Biochemist: The target is a Streptomyces protein of peptidase inhibitor family I36.

Target sequence: MRSARTLARTVCATAVLGTTVALGTGPVSAAPATTTASCAYPYVCIQRLSDGVIIGRFQDVTSGYQDLPSRPSNVNIINTRHDDVAYIRYGNGSKVCVAPDSTFYIKDYVLTGIRISSSATCS

Starting minibinder: QDYSFYKGMSRAEFQKYFQDFQRNFQNSMSPGGIMQAFGGPPKSPKDKKKMKKFKQDMQAPYRDFLEMRREYEAEKAAEEAQ

Predicted complex (target, then binder):
């Protein structure tokens, strides 16, 4: 006859908070209120400036650059790490450094690579 | 500017966003940052020219950020006047 609907809704709301961790554009539902969810530790995230959507997330410290085949542009780089810088390679081959615990606004450059370093400073 | 994501930031969040931009911009424009961007000191007049162009080109994102800050402050002032 009647269904107990109250408890299921509470549980679903809690579980939805975790779905923003998906890589790339994420497999979140078609109309989630959290499509602009914040970038969480330990990630370095690429956030599209046009709508604030996280379009890439990285957590591995590597010796080389990880390629960005989508060649994004007009993004924030959000570095949530506390002791690791993130290096960004541009399409022209030049590179910039994003300090720990910081966000860097990048406009008018195509990004081709990202590398999380164990270095705590941009030098 | 067509971007609207920053309009949901508190004043404190936007201030940190601006401070982060300034720090990372200054680091990128420092002698060490330029050397890192180009893999070492300039070895020729062409290398020096590329470094100078990079510094000039980076001024455009800086000016864009300052305009975004003006727009943010105007929007927040309008909200507070309501």
């Amino acid at each position: 006859m009647r269904s107990a609907r109250t408890l299921a809704r509470t549980v679903c709301a809690t579980a939805v908070l975790g779905t923003t961790v998906a890589l790339g554009t994420g497999p979140v539902s078609a109309a989630p209120a959290t499509t602009t969810a914040s970038c969480a530790y330990p990630y370095v995230c690429i956030q599209r400036l046009s709508d604030g959507v996280i379009i890439g997330r990285f957590q591995d410290v590597t010796s080389g650059y990880q390629d960005l085949p989508s060649r994004p542009s007009n993004v924030n780089i959000i570095n949530t790490r506390h002791d690791d810088v993130a290096y960004i390679r541009y399409g022209n081959g030049s590179k910039v450094c994003v300090a720990p615990d910081s966000t860097f606004y990048i406009k008018d450059y195509v990004l081709t690579g990202i590398r999380i370093s164990s270095s705590a400073t941009c030098s | 500017q067509d971007y609207s994501f920053y309009k949901g930031m508190s004043r404190a969040e936007f201030q940190k966003y601006f401070q982060d931009f300034q720090r990372n911009f200054q680091n990128s424009m420092s002698p060490g940052g330029i050397m890192q961007a180009f893999g070492g000191p300039p070895k020729s007049p062409k290398d020096k020219k590329k470094m100078k162009k990079f510094k000039q080109d980076m001024q455009a994102p800086y000016r864009d950020f300052l305009e975004m800050r003006r727009e943010y402050e105007a929007e927040k002032a309008a909200e507070e006047a309501q």

Structural biologist: Every structure and binding outcome here is predicted rather than measured.

Biochemist: The first step is Lys16 to Arg in binder helix 1, where lysine hydrogen-bonds to the backbone of target Asp101. Is the variant predicted to bind worse?

Structural biologist: No, about equally, so lysine stays. Arginine makes no steady contact, while binder Ala37 gains a backbone hydrogen bond with target Lys95. The lysine's bond may matter little.

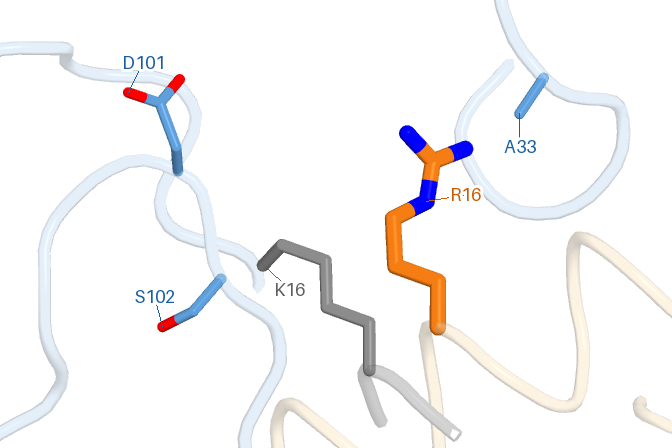
Lys16 to Arg near target Asp101 and Ser102, with the old side chain gray, the new one orange and target residues blue. These views use one predicted model apiece and draw its polar contacts as dashes; the text goes by what most predictions agree on, which may be fewer bonds.

Biochemist: Phe5, in the binder's opening loop, rests against target Leu49. Does Phe5 to Trp at least match the working design?

Structural biologist: Yes, it is predicted to match it, but isn't kept. Tryptophan adds target Thr35, Gln47, Asp51 and Gly52 and hydrogen-bonds to Leu49's backbone. Binder Tyr17 loses target Tyr105, perhaps offsetting that.

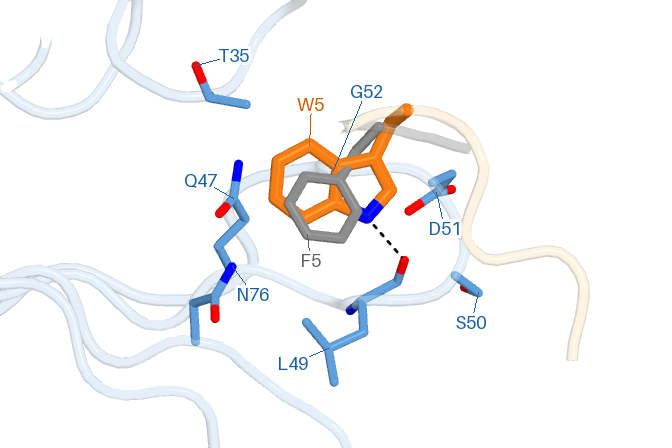
Phe5 to Trp beside target Thr35, Gln47 and Leu49, with the old binder laid onto the new pose.

Biochemist: Asp2 to Asn changes a loop residue with no steady target contact. Stronger binder or weaker?

Structural biologist: Stronger, in the prediction, and it becomes the working design. Asparagine removes a negative charge but makes no steady contact either. The Ala37 bond appears again, yet it brought no gain earlier, so the contacts don't explain this.

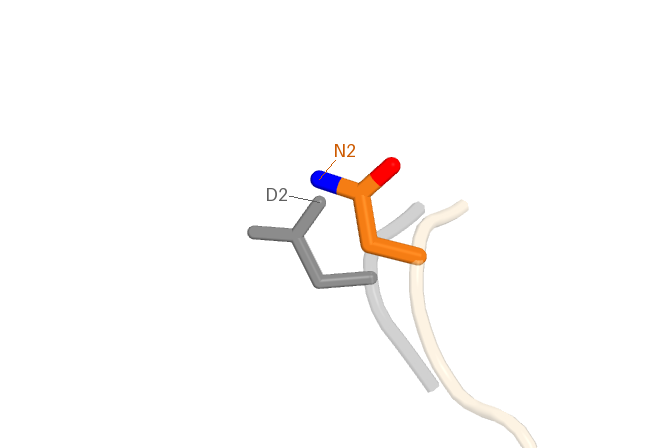
Asp2 to Asn, with no target residue close enough to draw.

Biochemist: Glu71 in helix 3 has no lasting target contact. True or false: Glu71 to Asp would boost affinity.

Structural biologist: False; predicted affinity stays level, and glutamate remains. Aspartate keeps the charge and also sits clear of the target.

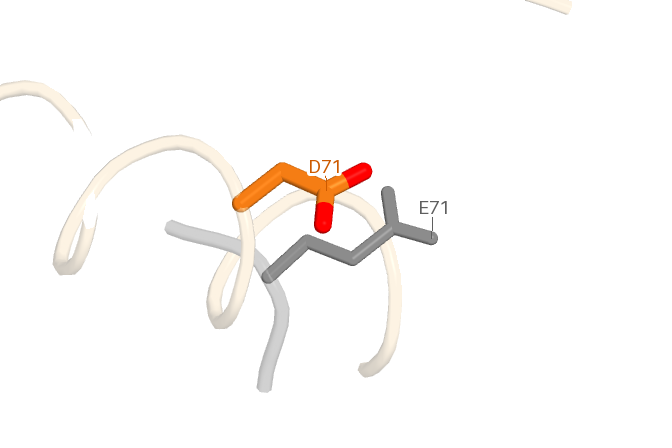
Glu71 to Asp, with no target residue within drawing range.

Biochemist: Arg23 in helix 1 hydrogen-bonds to the backbone of target Pro100. Does Arg23 to Glu improve binding?

Structural biologist: No, modelled binding is about the same, so arginine stays. Glutamate reverses the charge and loses the bond, suggesting that the bond is dispensable.

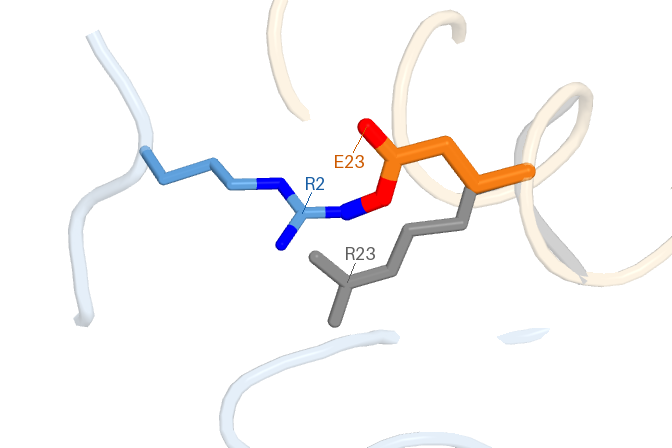
Arg23 to Glu with target Arg2, the old binder laid onto the new pose.

Biochemist: Tyr17 in helix 1 hydrogen-bonds to target Asn76 and lies against Thr103 and Tyr105. Will Tyr17 to Phe bind worse?

Structural biologist: Yes, it is predicted to, and is dropped. The ring keeps its neighbours, but without the hydroxyl it cannot bond to Asn76, which probably costs something unless other changes compensate.

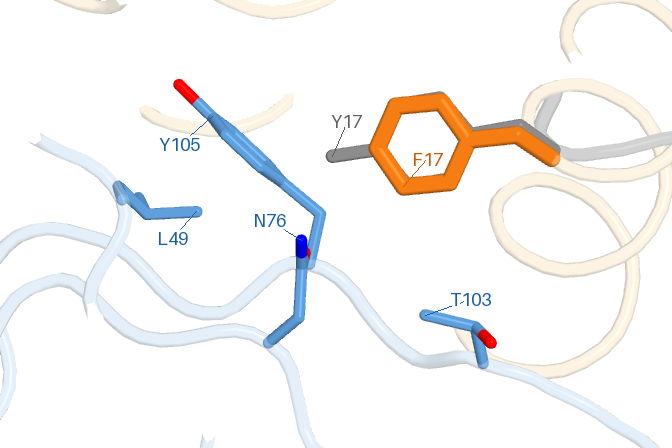
Tyr17 to Phe among target Asn76, Thr103 and Tyr105.

Biochemist: Next come Phe25 to Ile, Ser28 to Trp and Ala37 to Thr. In helix 1, Phe25 and Ser28 graze target Phe104, the serine also Val96; Ala37 in helix 2 has its Lys95 bond. Is this at least as good as the working design?

Structural biologist: No, its predicted binding falls short. Isoleucine meets target Phe104 and tryptophan meets Tyr90, Val96 and Tyr109, but threonine loses Lys95 and the binder shifts. The added bulk may displace it, though no mutation can be singled out.

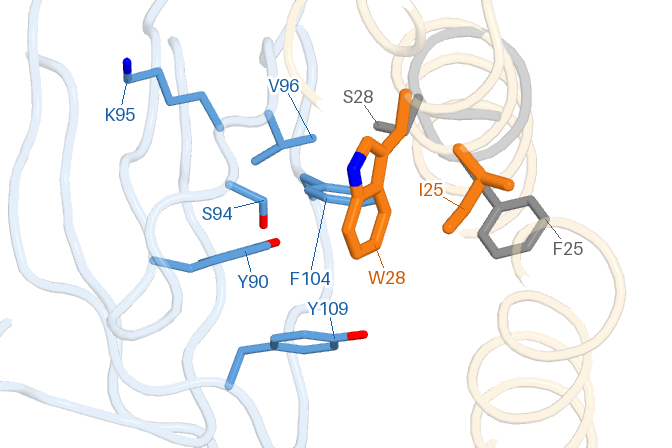
Ser28 to Trp and Phe25 to Ile near target Tyr90, Val96, Phe104 and Tyr109.

Biochemist: Now Tyr17 to Val, Asp20 to Arg and Ala60 to Gly. Tyr17 holds target Asn76, Asp20 sits against target Ser102 and bonds to Thr103's backbone, and Ala60 in helix 3 has no steady partner. Stronger or weaker?

Structural biologist: Far weaker by prediction, with no reliable placement on the target. Losing the ring, reversing the charge or loosening a helix with glycine could each contribute.

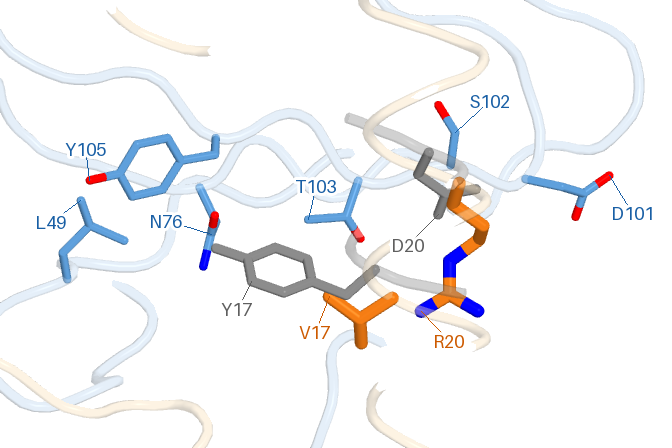
Asp20 to Arg and Tyr17 to Val, laid onto the earlier pose near target Asn76, Ser102 and Thr103.

Biochemist: In helix 3, take Phe54 to Leu, Asp64 to Gln and Phe65 to Lys. Phe54 contacts target Tyr90 and Ser94, Asp64 forms a salt bridge with Lys107, and Phe65 meets Tyr105. True or false: affinity rises.

Structural biologist: False; predicted affinity falls sharply, and the binder's position is again uncertain. Giving up aromatic packing and a charge pair together plausibly leaves this helix poorly anchored.

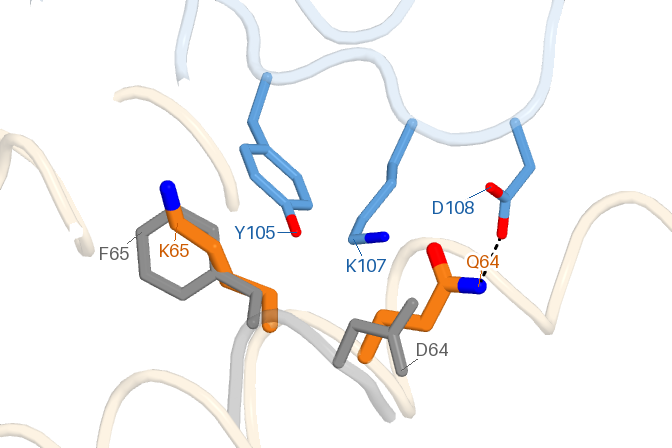
Asp64 to Gln and Phe65 to Lys near target Tyr105, Lys107 and Asp108.

Biochemist: Gln36 in helix 2 lies against target Tyr87 and hydrogen-bonds to it. Does Gln36 to Val help?

Structural biologist: Yes, computed binding goes up, making this the working design. Valine gives up the bond but nestles against target Tyr87, Cys122 and Ser123. A compact nonpolar group seems to suit this patch.

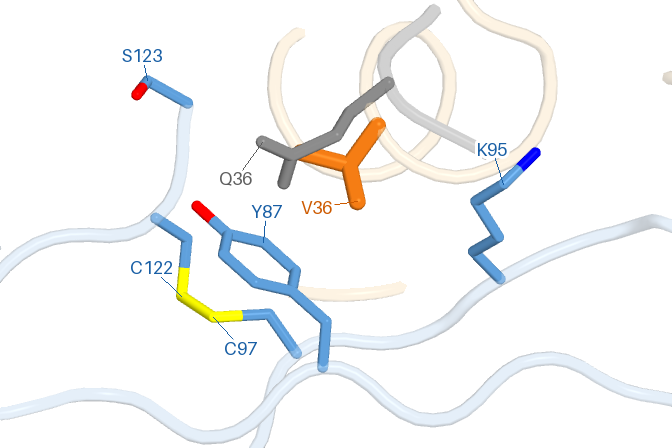
Gln36 to Val beside target Tyr87, Cys122 and Ser123.

Biochemist: Phe65 leans on target Tyr105. Is Phe65 to Trp going to bind worse?

Structural biologist: Yes, far worse in the prediction, so phenylalanine stays. Tryptophan still meets Tyr105, so the contacts leave this unexplained; the larger ring may fit poorly.

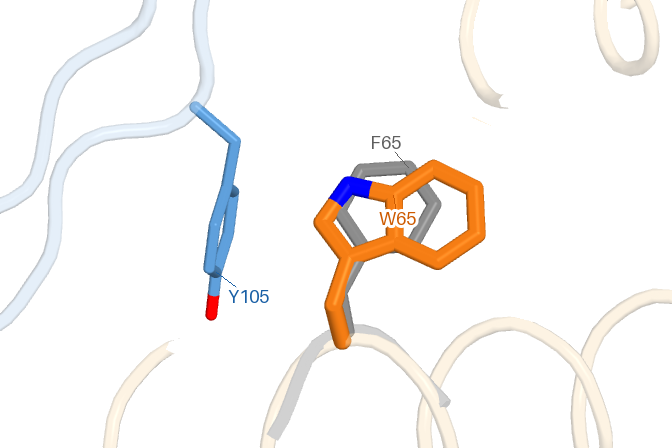
Phe65 to Trp beside target Tyr105, with the old binder laid onto the new pose.

Biochemist: Met58 in helix 3 contacts target Tyr109. Does Met58 to Val hold up against the working design?

Structural biologist: No, it is expected to bind less well. Valine only brushes Tyr109, and binder Ala37 loses its backbone bond. Methionine's flexible reach probably fills this space better.

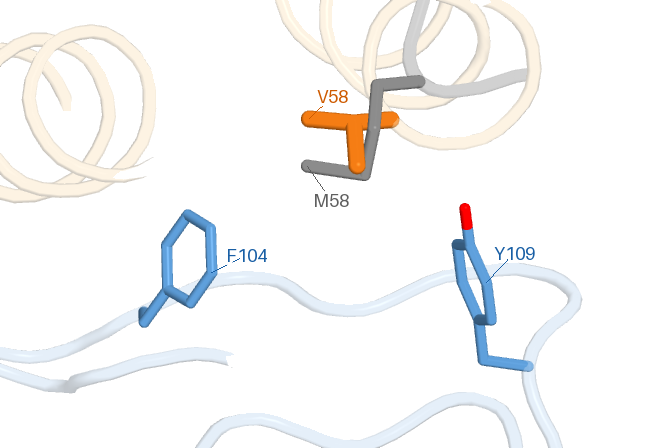
Met58 to Val near target Phe104 and Tyr109.

Biochemist: Consider Asn24 to His, Met58 to Leu and Asp64 to Phe. Asn24 in helix 1 touches target Val98 and Phe104 and bonds to Ser102 and Ala99's backbone. Met58 meets Tyr109, and Asp64 pairs with Lys107 near Asp108. Stronger or weaker?

Structural biologist: Much weaker, as modelled. Histidine preserves asparagine's contacts, leucine hardly reaches Tyr109, and phenylalanine touches Lys107 without a salt bridge. The helix 3 losses are plausible causes, but neither is isolated.

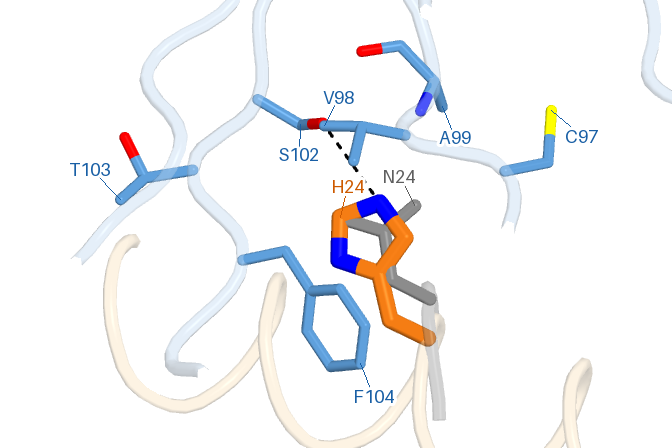
Asn24 to His among target Val98, Ala99, Ser102 and Phe104.

Biochemist: Val36 sits against target Tyr87, Cys122 and Ser123. True or false: Val36 to Glu raises affinity.

Structural biologist: False; predicted affinity drops, so valine stays. Glutamate retains only Tyr87, consistent with this patch preferring a nonpolar side chain.

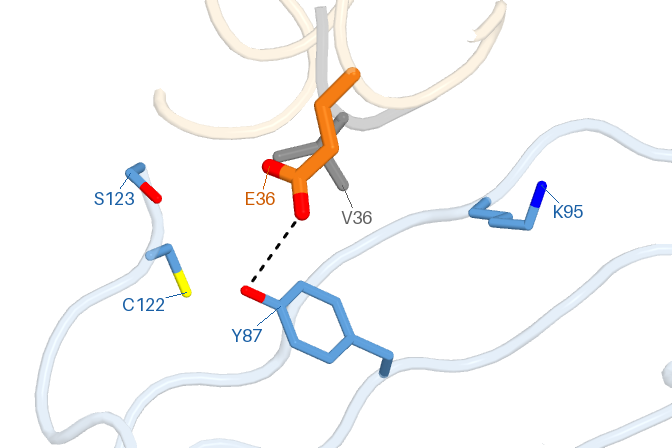
Val36 to Glu near target Tyr87, Cys122 and Ser123.

Biochemist: What about Gln1 to Tyr, Tyr17 to Leu and Phe38 to Leu? Gln1 skims target Lys107, Tyr17 bonds to Asn76, and Phe38 in helix 2 skims Ser94. Any better?

Structural biologist: No, predicted binding is about the same, and none is kept. Binder Tyr1 and Leu38 make no steady contact, and Leu17 keeps only target Thr103. Binder Ser4 and Phe5 gain backbone bonds with target Ser50 and Leu49, possibly compensating.

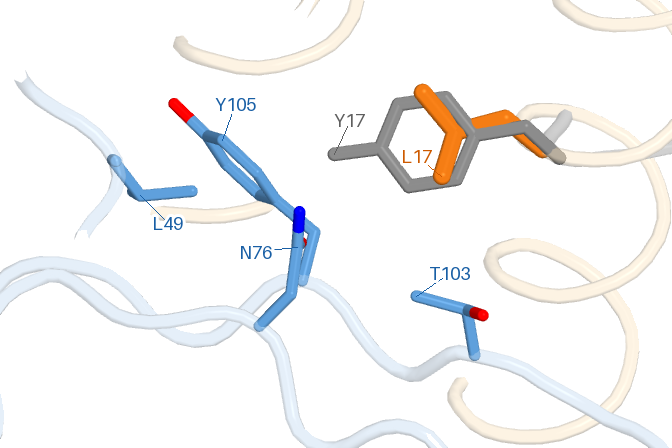
Tyr17 to Leu near target Asn76, Thr103 and Tyr105.

Biochemist: Now Tyr3 to Phe, Phe38 to Leu and Pro61 to Asn. Tyr3 touches target Leu49, Ser50 and Lys107, Phe38 grazes Ser94, and Pro61 in helix 3 brushes Tyr105, Lys107 and Tyr109. Will this bind worse?

Structural biologist: No, better by prediction, and all are kept. Phe3 contacts target Leu49, Tyr105 and Lys107, while Leu38 has no steady partner. Asn61 hydrogen-bonds to the backbones of target Tyr105 and Lys107, using an amide that proline lacks. The Ser4 and Phe5 bonds reappear, though binder Met58 loses target Tyr109. Credit can't be divided among the mutations.

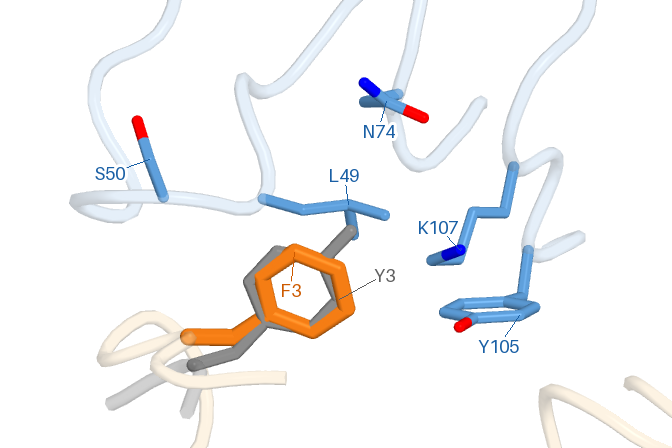
Tyr3 to Phe beside target Leu49, Tyr105 and Lys107.

Biochemist: Which design is best overall?

Structural biologist: That one, carrying Asp2 to Asn, Tyr3 to Phe, Gln36 to Val, Phe38 to Leu and Pro61 to Asn. It is predicted to bind far better than the start, with a confidently modelled interface.

Final sequence: QNFSFYKGMSRAEFQKYFQDFQRNFQNSMSPGGIMVALGGPPKSPKDKKKMKKFKQDMQANYRDFLEMRREYEAEKAAEEAQ

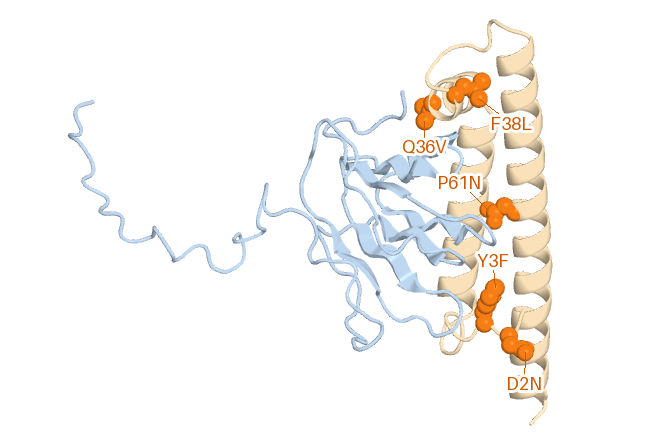
The final complex, target pale blue and binder pale orange, with side chains that differ from the start as orange spheres.

Biochemist: What does this target want from a binder?

Structural biologist: The predictions favor covering the target's strand from Ser102 to Tyr105 with both rings and hydrogen bonds. Binder Phe3, Phe21, Phe65 and Met68 gather around target Tyr105, while Asp20, Asn24 and Asn61 bond to the backbone along and beside that strand. They also favor tyrosine at binder position 17 for target Asn76, a compact nonpolar residue at 36 for Tyr87, and methionine at 58, which ends up against Tyr90 and Val96. The opening loop pairs with the backbone of target Leu49 and Ser50. Asp64's salt bridge to target Lys107 looks worth keeping, though it was only changed alongside other mutations.

The predictions argue against tryptophan at binder position 65, valine at 58, glutamate at 36, phenylalanine at 17, and adding contacts at the cost of shifting the pose.